User: What surface of the flagellar protein FliL, from Aeromonadales, does this 94-residue minibinder cover?

Target: MFRLLAFCLLLAASGPLSAQEEAAEPAGPIYYTMTPDIITNYQHSGQNLGYVRVAVDLMLERPEQLPLVENNMPLLRDALNDLLAEKNRQEIRSLPARTALADEGRQRLNDLLLQEAGQTPIRRLLFTKFLYQ

Starting binder: PSEAEEVAENVKFLRGMLEKALRADLDAHDSYWDFRTQLVRVEGLMEEAERLLASGKVTEAEARLLRESYGQLEEMEPVIEANVAKYRAEIARQ

Predicted starting complex, target first:
Amino acid sequence: MFRLLAFCLLLAASGPLSAQEEAAEPAGPIYYTMTPDIITNYQHSGQNLGYVRVAVDLMLERPEQLPLVENNMPLLRDALNDLLAEKNRQEIRSLPARTALADEGRQRLNDLLLQEAGQTPIRRLLFTKFLYQ
Amino acid sequence: PSEAEEVAENVKFLRGMLEKALRADLDAHDSYWDFRTQLVRVEGLMEEAERLLASGKVTEAEARLLRESYGQLEEMEPVIEANVAKYRAEIARQ
């Protein structure tokens, strides 16, 4: 990208290092793991309770958005708990449904963060672990 | 549908997603994330197929379906791994 130009400016310059730092390319996405795993019971048929345990990773658009996500983590985790609890067994086990669930999770979290701070930092949501019984 | 049929349906969906990802023209971060997502799914379906086969509670037809599904996952896994590595390296060069 532009890193070669920044190094050339450093080599050629009697100028300020701050100009090279200011001209540096925008920081790329950052990846964040929600810990601990999210565990929720859901209604299974009969008297058996089902449970689902998920591990969630987020791709955030920019590193400076990390504090926004960390500061609101209880709100974000509650939203994902509610989302999972709304689902039946087929919606939990089907890959098409799980793909839609991940995008629905991304949208709900961004909607909450939009309300809290006017930002939609979550570019992608991935379930890195998805266990159910 | 039986659990074996659900695995097979999920493998069919995953094959379609892999074909789409291989043809996609996305930035390296999105491509990395897509292939990483698929890798997690391949590993989970392989585990599920193994668990069902080991249970001793599947019919002969279901066992055949699970073994076929597992073979397809084994074919997909190295392609997905190569693309995860490719886009990780591409991101690192940026």

Model: Two binder helices cover a stretch of the target's beta sheet and a neighbouring helical region. The sheet presents Tyr31, Met59 and Leu126 alongside the charged Asp57, Arg123 and Arg124. The helical region presents Leu95 and Pro96, with Arg89 and Arg93 nearby. All structures and changes in binding described here are computed, not measured. Each candidate is compared with the incumbent, the best design so far.

User: What happens with phenylalanine in place of the binder's Leu14?

Model: Predicted affinity falls sharply. Leu14, on the first helix, only grazes target Leu95, and phenylalanine does no more. Elsewhere, binder Asn10 loses its hydrogen bond to the backbone of target Arg93, and binder Glu48 loses its salt bridge to that arginine. The larger ring may disturb the nearby fit.

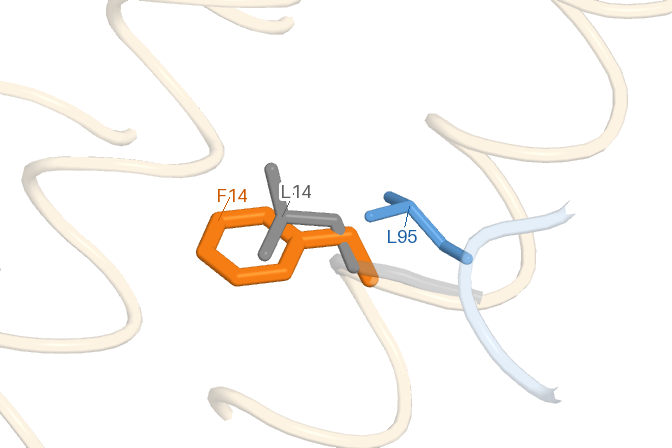
Phenylalanine in place of Leu14 near target Leu95, with the old side chain gray, the new one orange and target residues blue. The close-ups each come from a single predicted structure, whose polar contacts are dashed; the text counts only contacts that most of the models share.

User: And lysine in place of Glu3?

Model: That is a large predicted loss. Glu3, early in the binder's first helix, forms salt bridges with target Arg89 and Arg93. The candidate has no reliable modelled placement, but putting a positive charge beside those arginines plausibly turns attraction into repulsion.

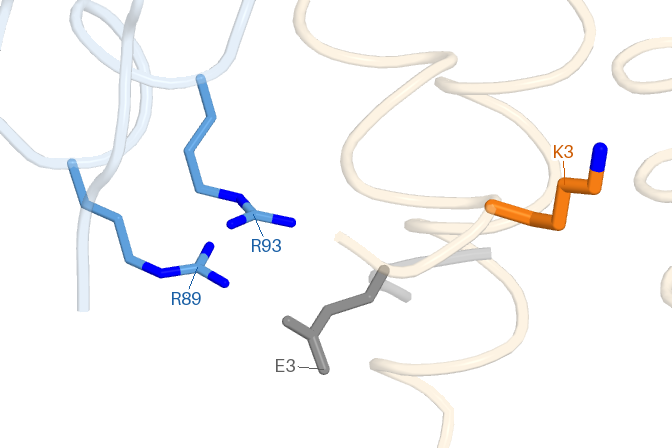
Lysine in place of Glu3, overlaid on the incumbent's pose, with target Arg89 and Arg93.

User: What about asparagine in place of Arg36, on the binder's second helix?

Model: The predicted effect is strongly negative. Arg36 pairs with target Asp57 and lies against target Leu126. Asparagine is neutral and much shorter, so it probably does neither job, though this candidate's position on the target is uncertain.

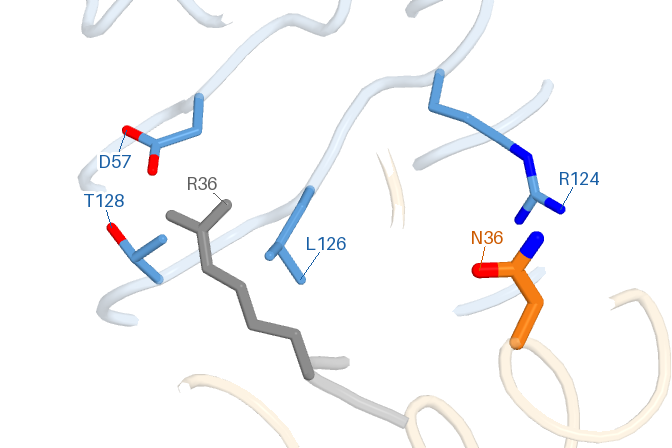
Asparagine in place of Arg36, overlaid on the incumbent's pose, with target Asp57, Arg124, Leu126 and Thr128.

User: How does tyrosine in place of Arg36 fare?

Model: It is far inferior by the score, and no dependable binding arrangement emerges. Tyrosine has the bulk to cover a leucine but cannot form a salt bridge with target Asp57. Both replacements suggest that arginine's charge matters here.

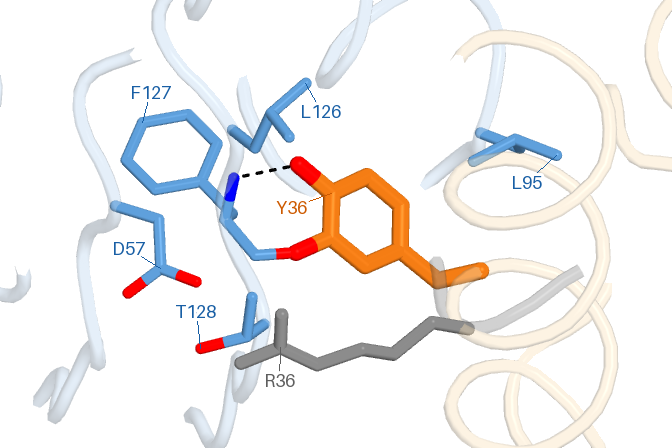
Tyrosine in place of Arg36, with target Asp57, Leu95, Leu126, Phe127 and Thr128.

User: What does lysine in place of the binder's Gln94 do?

Model: Predicted affinity is about unchanged. Neither side chain makes lasting contact with the target from this loop position at the chain's end. The salt bridge between binder Glu3 and target Arg89 disappears, at no evident cost. The starting design remains the incumbent.

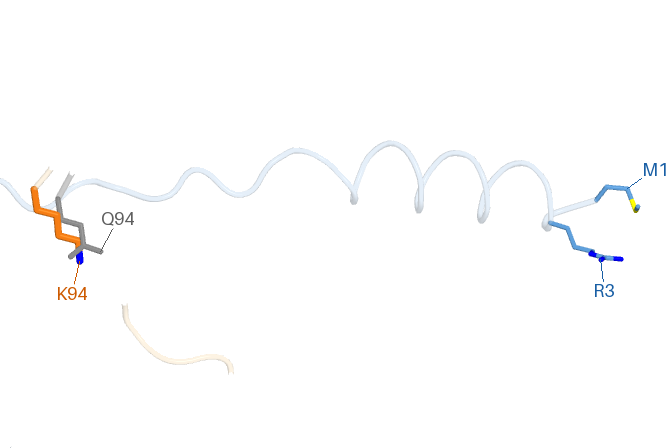
Lysine in place of Gln94, with target Met1 and Arg3.

User: And serine in place of Glu3?

Model: Predicted affinity decreases steeply. The complex cannot be modelled with confidence, but small, neutral serine has no charge to offer target Arg89 and Arg93. Simply removing the acid appears to be costly, even without reversing the charge.

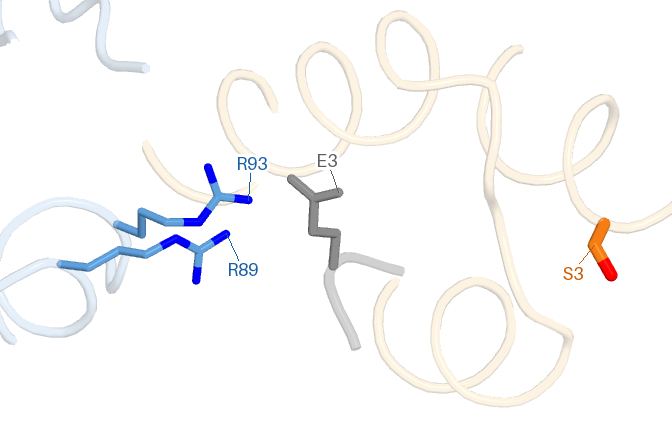
Serine in place of Glu3, overlaid on the incumbent's pose, with target Arg89 and Arg93.

User: What follows from tryptophan in place of Asp30?

Model: A large predicted loss follows. From the binder's second helix, Asp30 forms salt bridges with target Arg123 and Arg124 and rests against the latter. Tryptophan's contacts are unresolved, so the lost charge, the added bulk or both could be responsible.

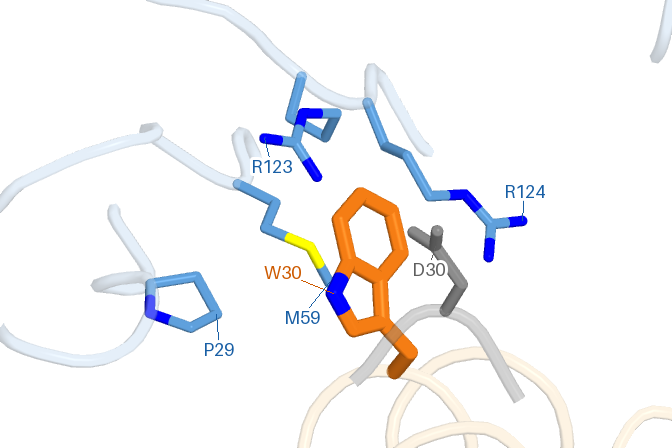
Tryptophan in place of Asp30, with target Pro29, Met59, Arg123 and Arg124.

User: How about leucine in place of Glu3?

Model: This candidate is far inferior by the score and has no trustworthy placement. Leucine is close to glutamate in size but cannot pair with target Arg89 or Arg93, which suggests that filling the space is not enough.

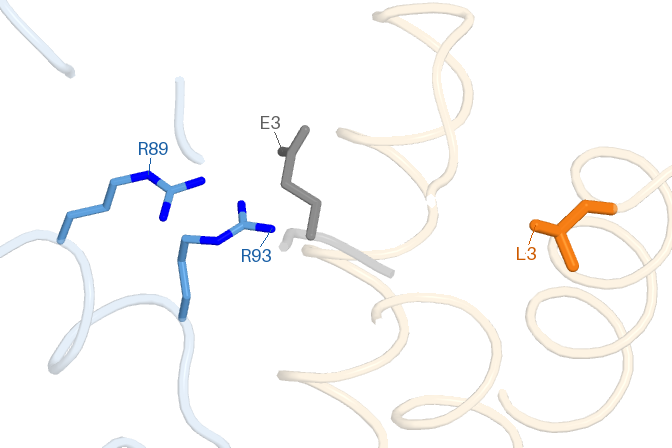
Leucine in place of Glu3, overlaid on the incumbent's pose, with target Arg89 and Arg93.

User: What about tryptophan in place of the binder's Tyr32?

Model: Predicted affinity rises. The tyrosine, on the second helix, only brushes target Tyr31, whereas tryptophan settles against it. The broader ring system probably closes a gap and buries more aromatic surface. This candidate becomes the incumbent, carrying Trp32 forward.

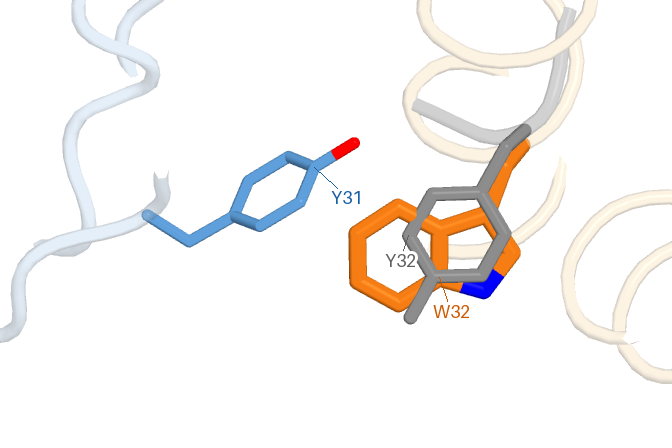
Tryptophan in place of binder Tyr32, with target Tyr31.

User: And tryptophan in place of Thr37?

Model: The predicted effect is strongly negative. Thr37, on the binder's second helix, already sits against target Leu126. The candidate's binding geometry is uncertain, but a site that suits compact threonine may have no room for so large a ring.

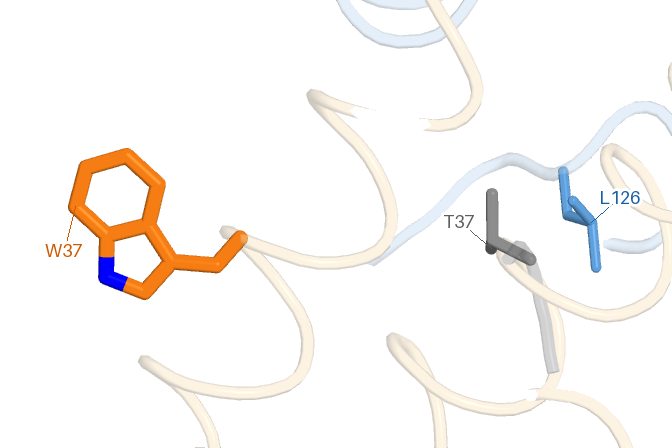
Tryptophan in place of Thr37, overlaid on the incumbent's pose, with target Leu126.

User: How does leucine in place of Trp32 compare?

Model: Predicted affinity falls a long way. The tryptophan that leans on target Tyr31 is gone, and no convincing arrangement is found with leucine. Taken with the original tyrosine, this suggests that the position rewards a broad ring more than hydrophobicity alone.

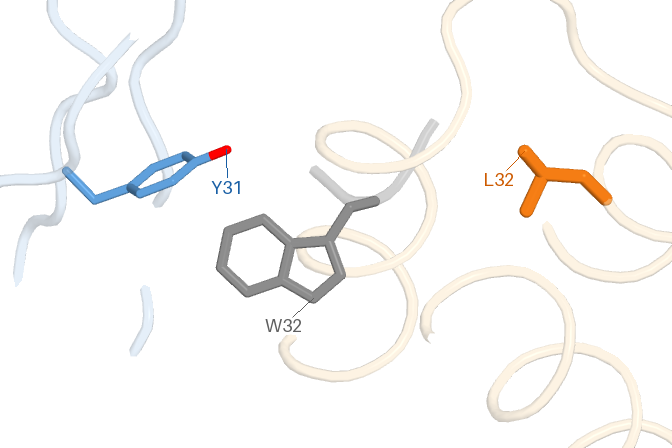
Leucine in place of Trp32, overlaid on the incumbent's pose, with target Tyr31.

User: What happens with aspartate in place of Phe13?

Model: It brings a large predicted loss. Phe13, on the binder's first helix, covers target Leu95 and Pro96, while aspartate reaches only Pro96. Binder Leu14 now meets Leu95, without making up the difference. A small charged group is probably a poor partner for this nonpolar patch.

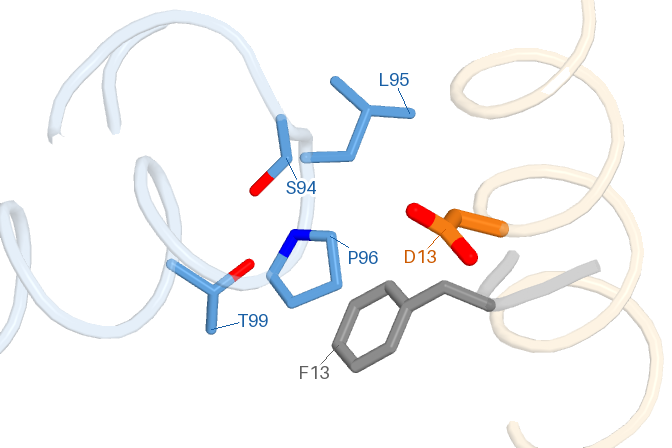
Aspartate in place of Phe13, with target Ser94, Leu95, Pro96 and Thr99.

User: And lysine in place of Leu45, on the binder's second helix?

Model: Predicted affinity decreases greatly. Leu45 has only a glancing contact with target Leu95, and lysine holds none, but the whole binder shifts. Its Asn10 and Glu48 lose their hydrogen bond and salt bridge to target Arg93, and its His29 leaves target Met59. The leucine may help position the binder, though its own slight contact does not explain the size of the effect.

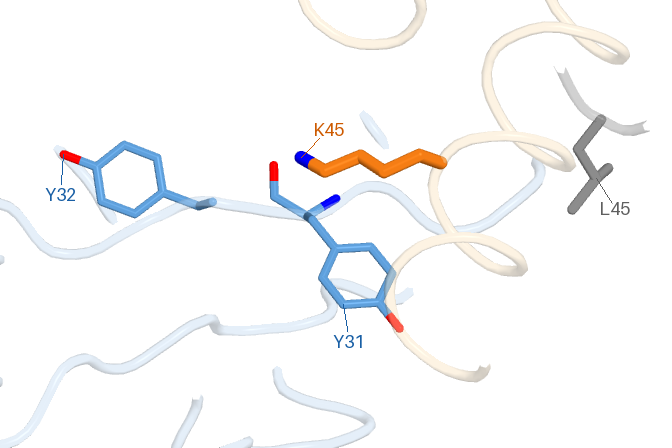
Lysine in place of Leu45, with the old binder overlaid on the new pose and the target's Tyr31 and Tyr32 drawn.

User: What about lysine in place of Phe13?

Model: By the score, it is far inferior to the incumbent. Where this candidate sits is unclear, but a flexible chain with a charged tip seems unable to replace the flat ring over target Leu95 and Pro96.

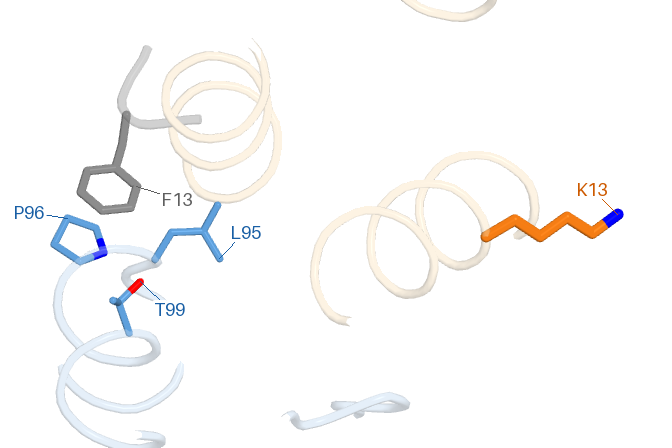
Lysine in place of Phe13, overlaid on the incumbent's pose, with target Leu95, Pro96 and Thr99.

User: What does tyrosine in place of Arg41 do?

Model: It gives a predicted gain. At this position on the binder's second helix, both residues lie against target Leu95 and hydrogen-bond to target Thr99, so the contacts alone do not explain it. Tyrosine may do the same work with less flexibility, and without a positive charge near an arginine-rich surface. Tyr41 joins Trp32 in the new incumbent.

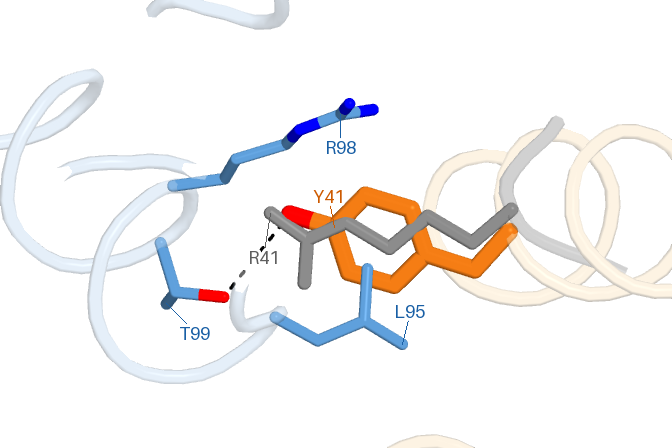
Tyrosine in place of Arg41, with target Leu95, Arg98 and Thr99.

User: And tyrosine in place of Glu3?

Model: Predicted affinity falls steeply. In the incumbent, Glu3 pairs with target Arg93, while the tyrosine candidate cannot be placed reliably. Like lysine, serine and leucine, tyrosine lacks the negative charge, which is the likeliest common cause.

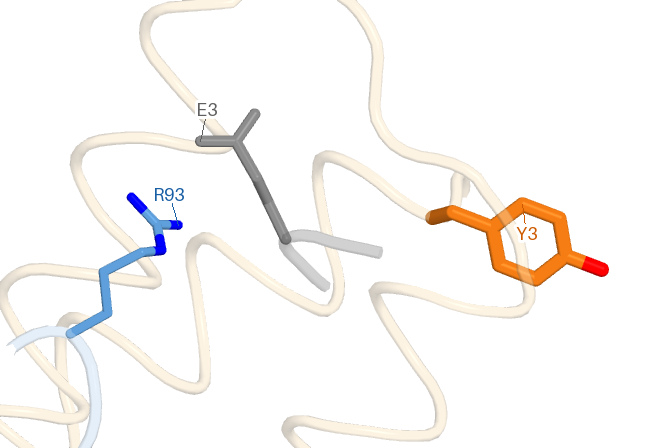
Tyrosine in place of Glu3, overlaid on the incumbent's pose, with target Arg93.

User: How does methionine in place of Trp33 fare?

Model: The predicted effect is roughly neutral. Trp33, on the binder's second helix, spreads across target Tyr31, Asp57, Leu58, Met59, Arg124, Leu125 and Leu126. Methionine keeps Tyr31, Met59, Arg124 and Leu126. Meanwhile, binder Asp30 adds a backbone hydrogen bond with target Arg124, and binder Tyr41 gains contact with target Arg98 and a hydrogen bond to the backbone of target Thr99. These additions may offset the smaller footprint. The incumbent keeps Trp33.

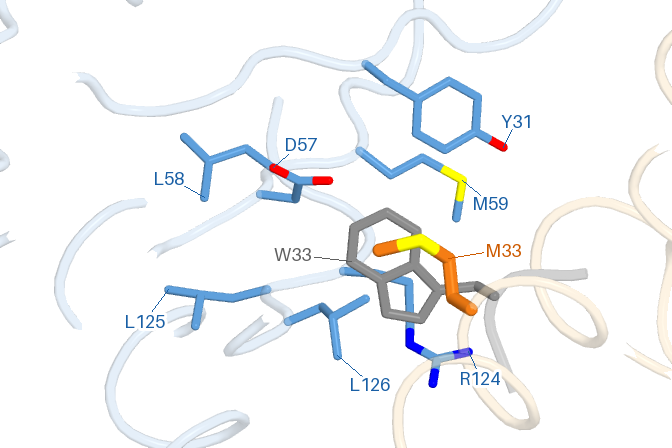
Methionine in place of Trp33, with target Tyr31, Asp57, Leu58, Met59, Arg124, Leu125 and Leu126.

User: What about arginine in place of Phe13?

Model: The result is a large predicted loss. The phenyl ring on target Leu95 and Pro96 is removed, and the model does not settle on a credible complex. As with aspartate and lysine, a charged group probably costs too much to strip of water against this patch.

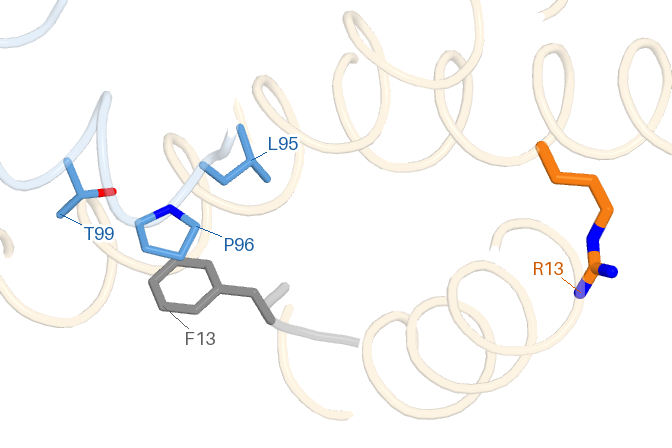
Arginine in place of Phe13, overlaid on the incumbent's pose, with target Leu95, Pro96 and Thr99.

User: Which design is best overall?

Model: The one with tryptophan in place of Tyr32 and tyrosine in place of Arg41. It is far superior to the start by the score, and its interface is predicted with confidence.

Final binder: PSEAEEVAENVKFLRGMLEKALRADLDAHDSWWDFRTQLVYVEGLMEEAERLLASGKVTEAEARLLRESYGQLEEMEPVIEANVAKYRAEIARQ

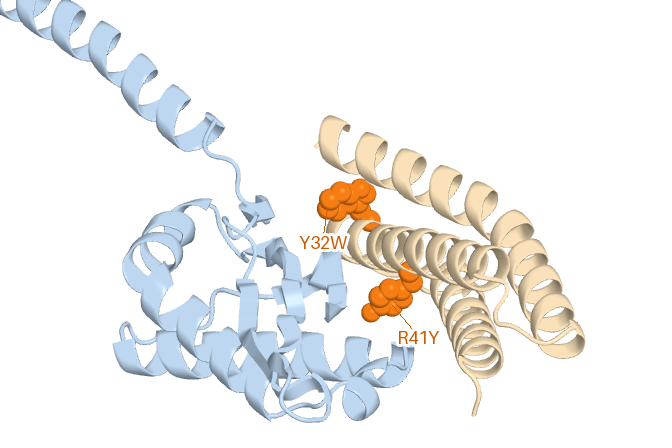
The final complex, with the target pale blue, the binder pale orange and the changed side chains, Trp32 and Tyr41, as orange spheres.

User: What does this target want from a binder?

Model: The predictions favor matched charges around nonpolar contacts. Acidic binder residues face the target's arginines: Glu3 and Glu6 meet Arg93, while Asp27, Asp30 and Asp34 engage the Arg123 and Arg124 pair. Binder Arg36 supplies the opposite charge for target Asp57. Mutations support the roles of Glu3, Asp30 and Arg36; the others rest on modelled contacts alone.

Aromatic binder side chains are favored over exposed nonpolar surface: Phe13 on target Leu95 and Pro96, Trp32 on target Tyr31, and Tyr41 on target Leu95 with a hydrogen bond to Thr99. Binder Trp33 spans the sheet, although methionine serves about as well, and binder Asn10 hydrogen-bonds to the target backbone at Arg93 and Leu95.

On the binder, the predictions argue against removing the charges of Glu3, Asp30 or Arg36, putting charge at Phe13 or Leu45, shrinking Trp32, or introducing bulky rings at Leu14 or Thr37.